# Fitting a nanobody to the copper chaperone CopZ

A lone histidine, the only one in the chain, sits in a loop just after a proline, a cysteine and a glycine. It marks the site considered here on the copper chaperone CopZ from Bacteroidota, whose sequence below may represent one domain of the protein.

Target sequence: MVEVFITDIQNKTQSERILSTIQNENVELKINLDLNETNFSFPCGHTILRVEGDKINSDKILVSVRKQGFKCEILEDKICKPTEKL

The binder was a nanobody of 118 residues, with the usual loops CDR1, CDR2 and CDR3.

Starting sequence: QVQLQESGGGLVQPGGSLRLSCAASGSVSKYNAMGWYRQVPGKERELVATILGRHLINFADSARGRFTISRGNAKNTVYLQMNNLKPEDTAVYYCWSKDYARYRPGTWGQGTQVTVSS

None of these nanobodies was made or assayed, and every structure and binding effect is a computed prediction. Residues are numbered sequentially along each chain, without an antibody numbering scheme. Each mutant was built on the running best and compared with it, and replacements always refer to the nanobody.

## CDR1 and CDR2

The first mutant combined H55->N/N58->D in CDR2. The starting design could not be placed reliably on the target, so neither original residue had known partners. The pair was predicted to be neutral and was not kept. Exchanging a ring for an amide and adding a negative charge left the placement just as uncertain.

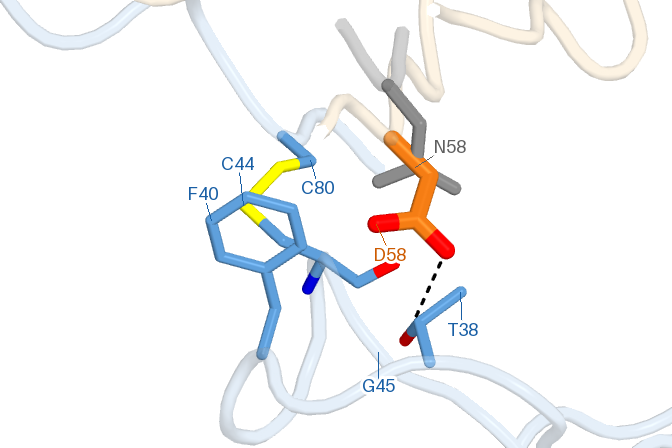
The N58->D replacement near target T38, F40, C44, G45 and C80, with the old side chain in gray, the new one in orange and target residues in blue. These views use one predicted model apiece and draw its polar contacts as dashes; the text counts only contacts that most of the models share.

I57->V shortened another CDR2 side chain whose contacts were unknown. Predicted binding stayed about the same, and isoleucine remained. Valine keeps the branched, hydrophobic character with one carbon fewer, a modest change that did not settle the pose.

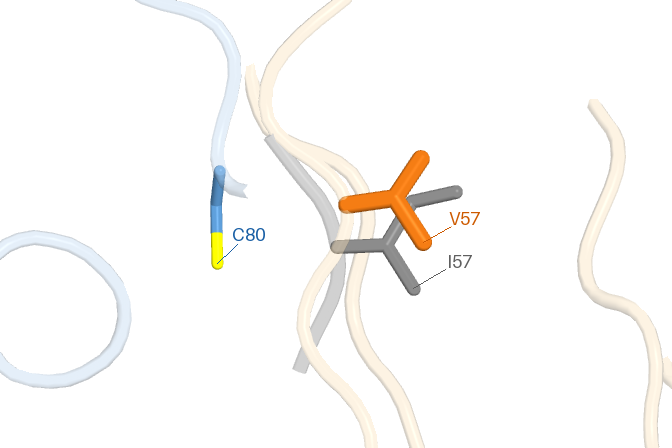
The I57->V replacement beside target C80.

In CDR1, Y31->Q exchanged a tyrosine, also without assigned partners, for a flexible polar side chain. This mutant was expected to be a weaker binder and was dropped. The aromatic surface may have been useful, but with neither design reliably docked, contacts could not explain the loss.

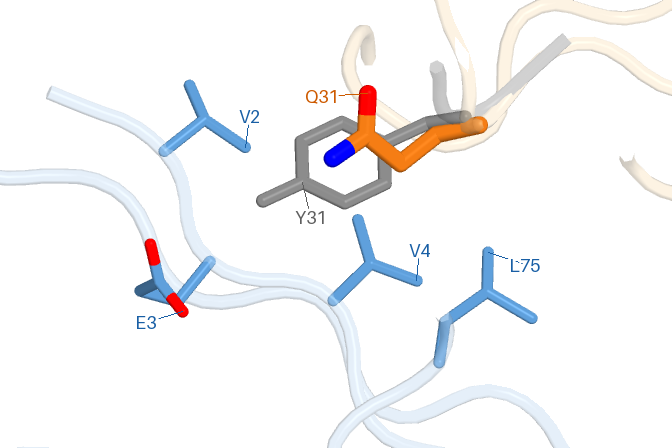
The Y31->Q replacement near target V2, E3, V4 and L75.

G53->S added a small side chain to a CDR2 glycine with no established contacts. The effect was predicted to be neutral. Serine offers a hydroxyl and restricts the backbone somewhat, yet the binding mode stayed unresolved, and the starting design remained the running best.

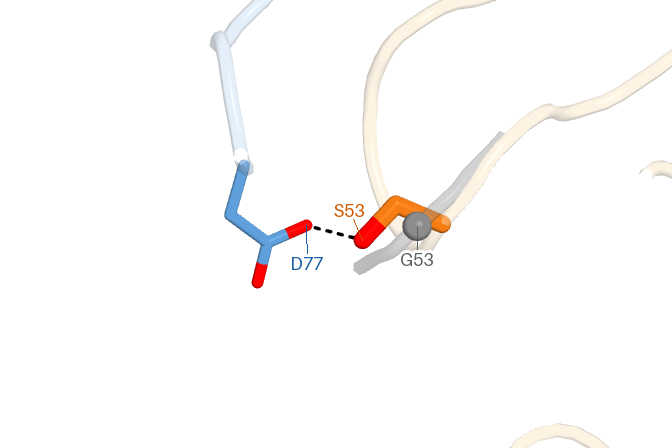
The G53->S replacement near target D77.

## CDR3 and the target's strands

Y103->W enlarged an aromatic residue in CDR3 whose partners were still undefined. The replacement was predicted to be beneficial, and the mutant became the running best. The nanobody now took a well-defined position, with W103 lying against target N32, L33, D34 and R50. A broad indole can cover several neighboring strand residues at once, including the long side chain of an arginine, and this probably helped anchor the loop.

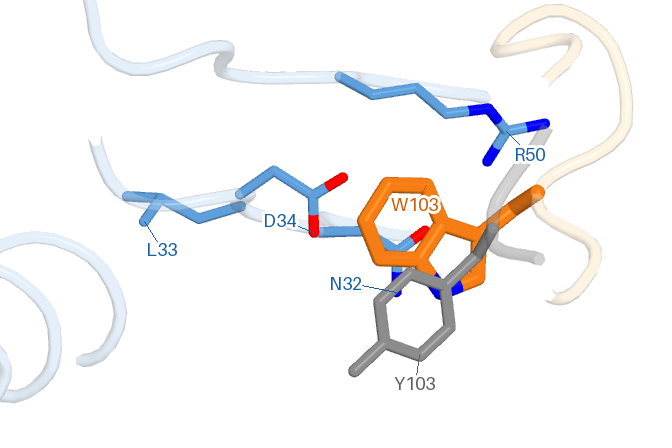
The Y103->W replacement with target N32, L33, D34 and R50.

K98->E reversed the charge of a CDR3 lysine that formed a salt bridge with target D34. The mutant was expected to be a much weaker binder and was discarded. Its placement became uncertain again, plausibly because an attraction had turned into repulsion between carboxylates.

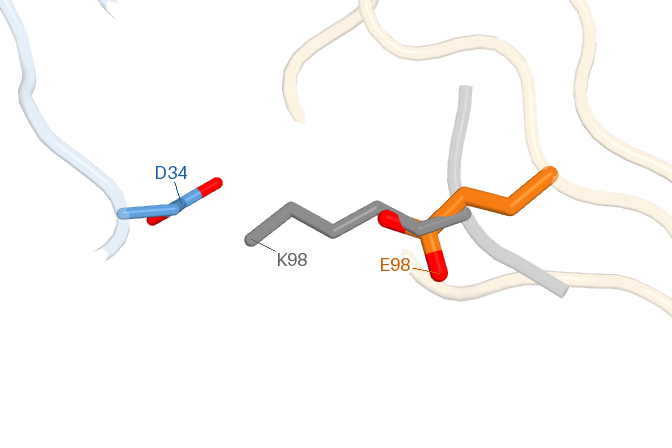
The K98->E replacement beside target D34.

## Around the target's H46

L56->G removed a CDR2 side chain that rested on target I6, H46 and L75. The replacement was predicted to be neutral, so leucine stayed. Glycine only grazed H46 and L75, while the nanobody's F59 gained a hydrogen bond between its backbone and that of target C44. A more flexible loop may have recovered through its backbone what it lost in packing.

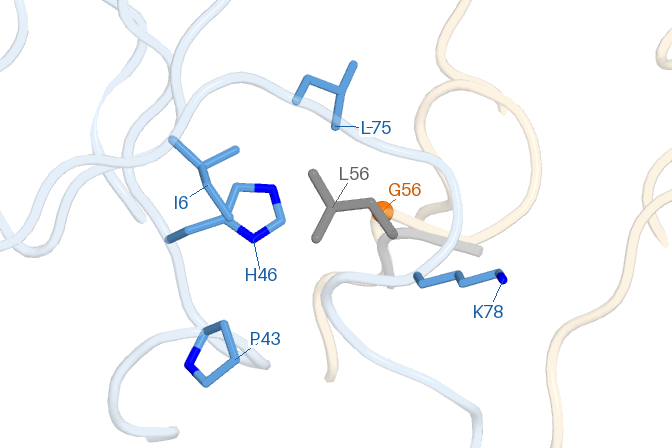
The L56->G replacement among target I6, P43, H46, L75 and K78.

The next mutant carried A33->K/R102->Y. In CDR1, A33 had no lasting contact with the target, and in CDR3, R102 only brushed target R50. Together they were expected to make a stronger binder, and both entered the running best.

K33 formed a hydrogen bond to target H46, while Y102 still made only light contact with R50. The nanobody's L52 shifted from target I48 to H46, its L56 reached target C80, and its N58 traded packing against H46 for a hydrogen bond to target T38. The salt bridge from K98 to target D34 disappeared. The new lysine bond could have helped, as could removing a positive charge near R50, but neither replacement was tried alone.

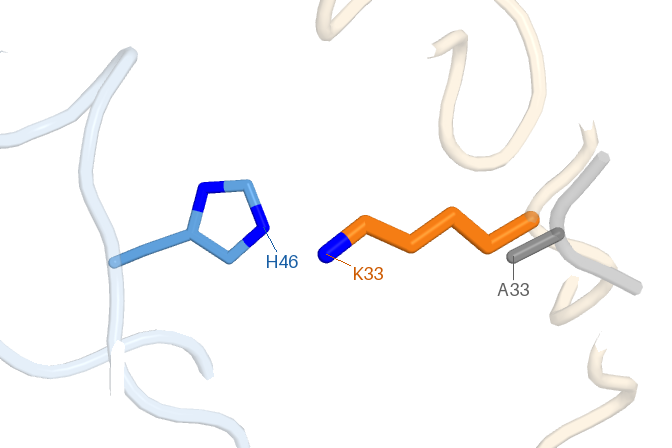
The A33->K replacement beside target H46.

Y31->W/Y100->D altered two tyrosines. In CDR1, Y31 lay against target V2, V4 and L75 and hydrogen-bonded to the V2 backbone. In CDR3, Y100 rested on target D34 and I48, hydrogen-bonded to D34, and used its backbone to bond with R50. The combination was predicted to be strongly deleterious and was dropped. No reliable pose remained. Aspartate would bring a negative charge near D34, and tryptophan might fit poorly in the space around Y31, but their effects could not be separated.

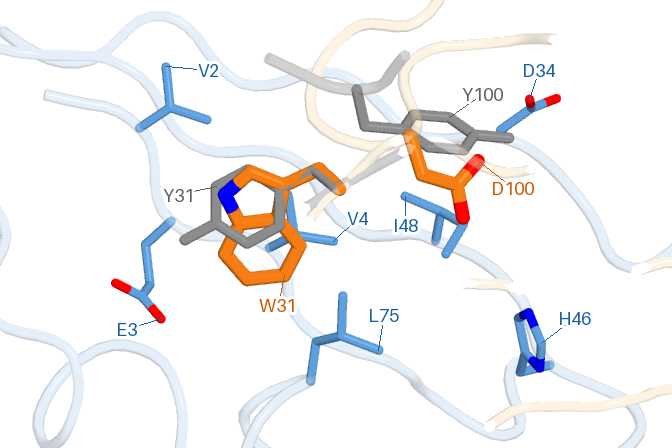
The Y31->W/Y100->D mutant laid onto the earlier design's pose, with target V2, E3, V4, D34, H46, I48 and L75.

L52->I moved the branch point of a CDR2 side chain that touched target H46 and L75. With binding expected to be about equal, the running best was unchanged. Isoleucine kept L75 but left H46. The nanobody's K33 lost its bond to H46, N58 moved its hydrogen bond from target T38 to H46 and left target F40, and K98 regained its salt bridge. These shifts may have balanced out, suggesting that the polar contacts had more than one workable arrangement.

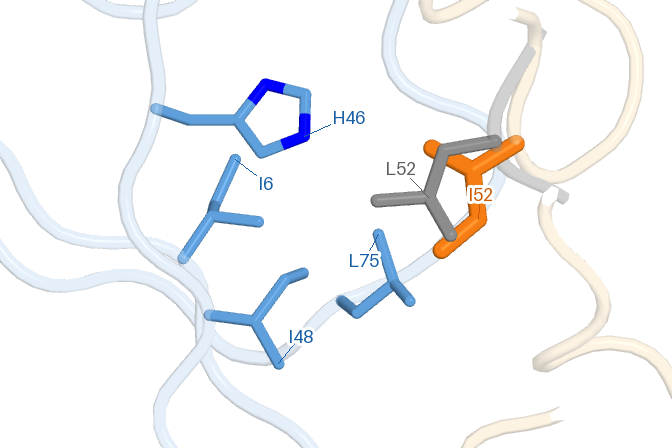
The L52->I replacement among target I6, H46, I48 and L75.

## The strand face and the C-terminal stretch

W103->H put a smaller, more polar ring where tryptophan covered target N32, D34 and R50. A weaker binder was expected from this replacement, and it was not kept. Histidine touched N32 and hydrogen-bonded to it, but no longer reached D34 or R50. The new bond apparently could not make up for the lost coverage.

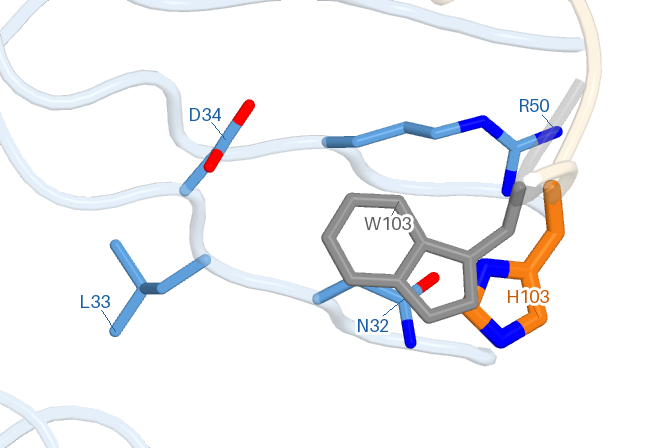
The W103->H replacement with target N32, L33, D34 and R50.

H55->N returned, this time alone, at a CDR2 position now resting on target I79. It was predicted to be neutral, and histidine stayed. Asparagine maintained the I79 contact, although the nanobody's N58 lost its hydrogen bond to target T38. The histidine ring thus seemed dispensable for this packing.

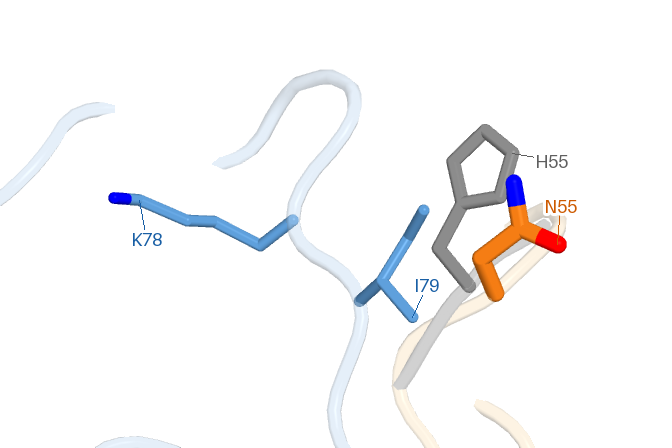
The H55->N replacement beside target K78 and I79.

W103->M offered a flexible hydrophobic chain in place of the indole lying across target N32, D34 and R50. The prediction was strongly deleterious, so tryptophan was retained. Methionine touched N32 and R50 but missed D34. Farther away, the nanobody's L56 left target C80 and N58 left target T38 and F40, while framework D61 gained a hydrogen bond to target N39. Set beside tyrosine and histidine, this result suggested that the position favored a large, rigid, flat surface, with hydrophobicity alone being insufficient.

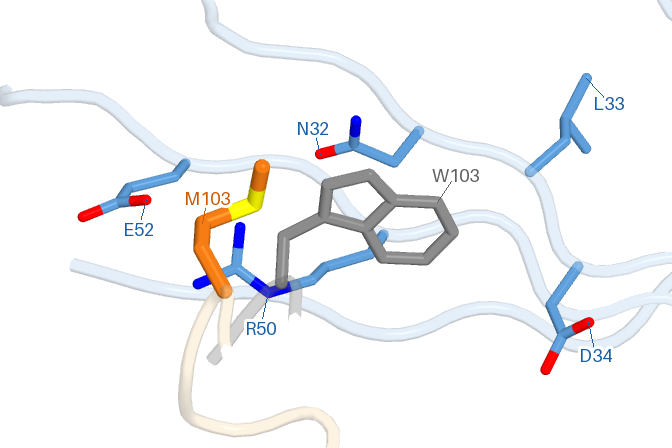
The W103->M replacement with target N32, L33, D34, R50 and E52.

I57->P introduced a backbone-constraining ring in CDR2, where isoleucine had only skimmed target C44 and C80. This mutant was expected to be a stronger binder and took over as the running best. Proline settled against target C80 and P82, and the backbone of the nanobody's H55 formed a hydrogen bond with the C80 backbone. N58 gained a bond to target N36 while leaving F40, and framework L47 met target E37. Proline probably held the loop in a shape suited to the target's C-terminal stretch, something the earlier valine could not impose.

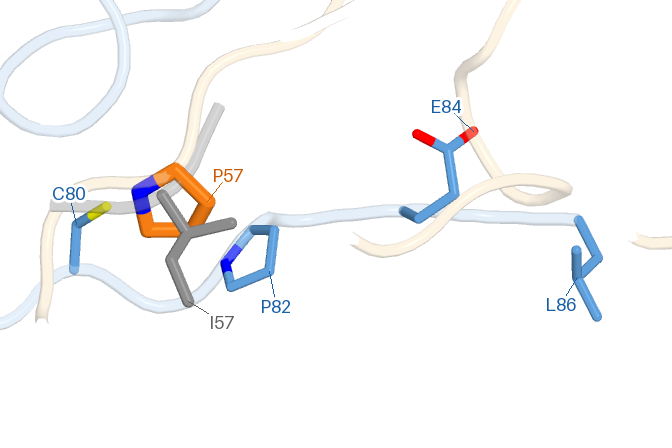
The I57->P replacement near target C80, P82, E84 and L86.

## Hydrophobic contacts across the site

L52->E placed a charged side chain where leucine touched target H46 and L75. The result was expected to be a far weaker binder, and leucine was kept. Glutamate lay against H46 and hydrogen-bonded to it, but lost L75. The nanobody's Y31 also left L75, L56 left target P43, and the backbone bond between H55 and target C80 vanished. Since isoleucine had been tolerated while keeping L75, hydrophobic contact with that leucine seemed to matter more than contact with H46. Partly burying a carboxylate may have added to the cost.

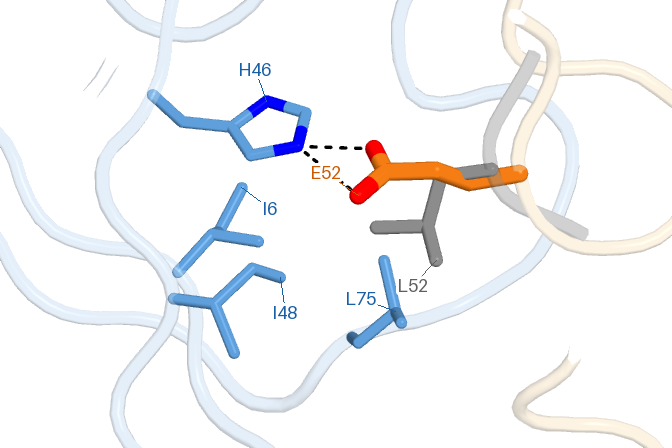
The L52->E replacement among target I6, H46, I48 and L75.

F59->Y added a hydroxyl to a CDR2 ring resting on target F40 and P82. Predicted to be neutral, it was not carried forward. Tyrosine preserved both contacts, framework R64 gained a hydrogen bond to the backbone of target E84, and the nanobody's L56 left target H46. The ring common to both residues probably did the useful work.

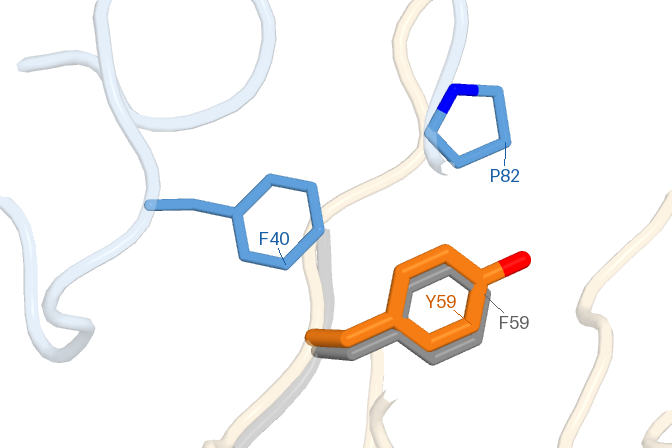
The F59->Y replacement beside target F40 and P82.

Y100->W enlarged the CDR3 tyrosine that lay against target D34, I48 and R50, with its side chain hydrogen-bonded to D34 and its backbone to R50. This replacement was predicted to be highly deleterious and was rejected. Tryptophan kept the packing and the backbone bond but lost the hydrogen bond to D34.

The nanobody's K98, whose salt bridge had returned in the running best, also lost D34, as did W103, and L47 left target E37. New contacts from K33 to D34 and from L52 to target I48 did not compensate. The tyrosine's size and hydroxyl likely organized the residues around D34 in a way the indole could not.

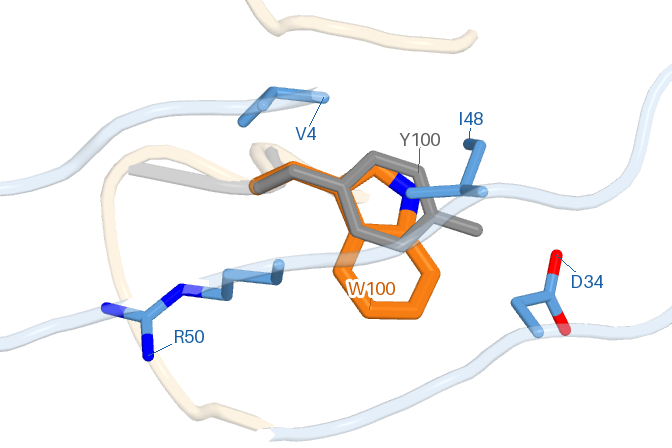
The Y100->W replacement with target V4, D34, I48 and R50.

P57->E exchanged the CDR2 proline nestled against target C80 and P82 for a flexible, charged residue. The mutant was expected to be a weaker binder, and proline stayed. Glutamate made only glancing contact with target C44, C80 and P82. The bond from the nanobody's H55 to the C80 backbone and the contact from L47 to target E37, both of which had arrived with proline, disappeared. This supported the idea that proline shaped the loop as well as supplying packing.

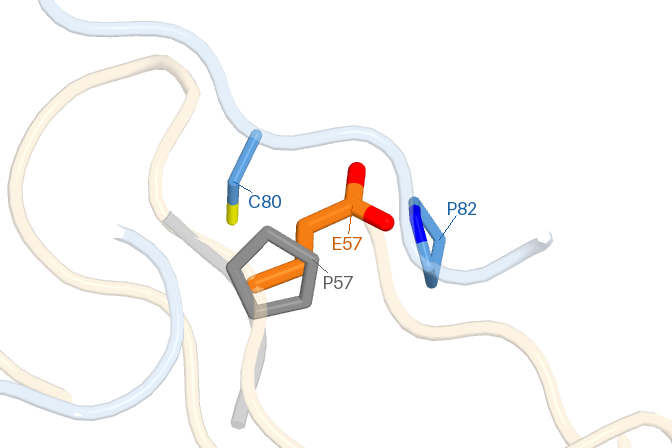
The P57->E replacement beside target C80 and P82.

## The complete interface

The best design overall carried A33->K/I57->P/R102->Y/Y103->W. It was expected to be a much stronger binder than the starting nanobody, and its modelled interface was well defined.

Final sequence: QVQLQESGGGLVQPGGSLRLSCAASGSVSKYNKMGWYRQVPGKERELVATILGRHLPNFADSARGRFTISRGNAKNTVYLQMNNLKPEDTAVYYCWSKDYAYWRPGTWGQGTQVTVSS

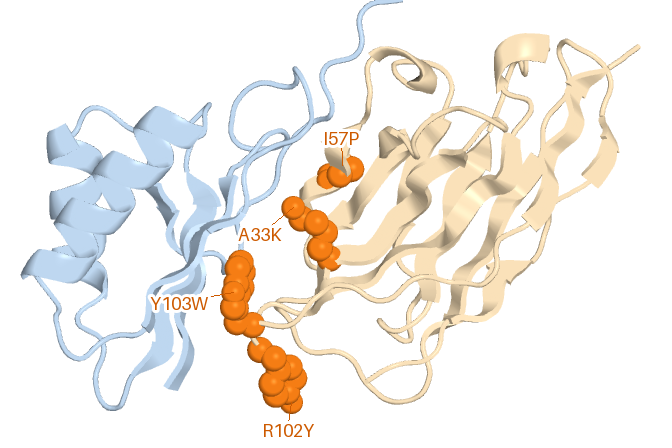
The whole final complex, with the target in pale blue, the nanobody in pale orange and the side chains that differ from the start as orange spheres.

On the target's strands, the predictions favored a broad tryptophan at nanobody position 103, covering N32, D34 and R50, and a tyrosine at 100 that could hydrogen-bond to D34. The backbone of nanobody residues 100 to 102 also bonded with target R50. Lysine suited position 98, although its salt bridge came and went. K33 and Y102 were favored as a pair, with their separate contributions unknown and no steady K33 contact in the final model.

Around target L75, the predictions favored tyrosine at nanobody position 31 and leucine or isoleucine at 52. Along the target's C-terminal stretch, they favored proline at 57 and accepted either phenylalanine or tyrosine at 59. Nanobody positions 55 and 56 tolerated the smaller residues tried there.

The predictions argued against glutamate at nanobody positions 52, 57 and 98, glutamine at 31, histidine or methionine at 103, and tryptophan at 100. Overall, they favored preserving hydrophobic contact with the target's L75, keeping CDR2 shaped against its C80, and matching each aromatic ring to its own place around D34.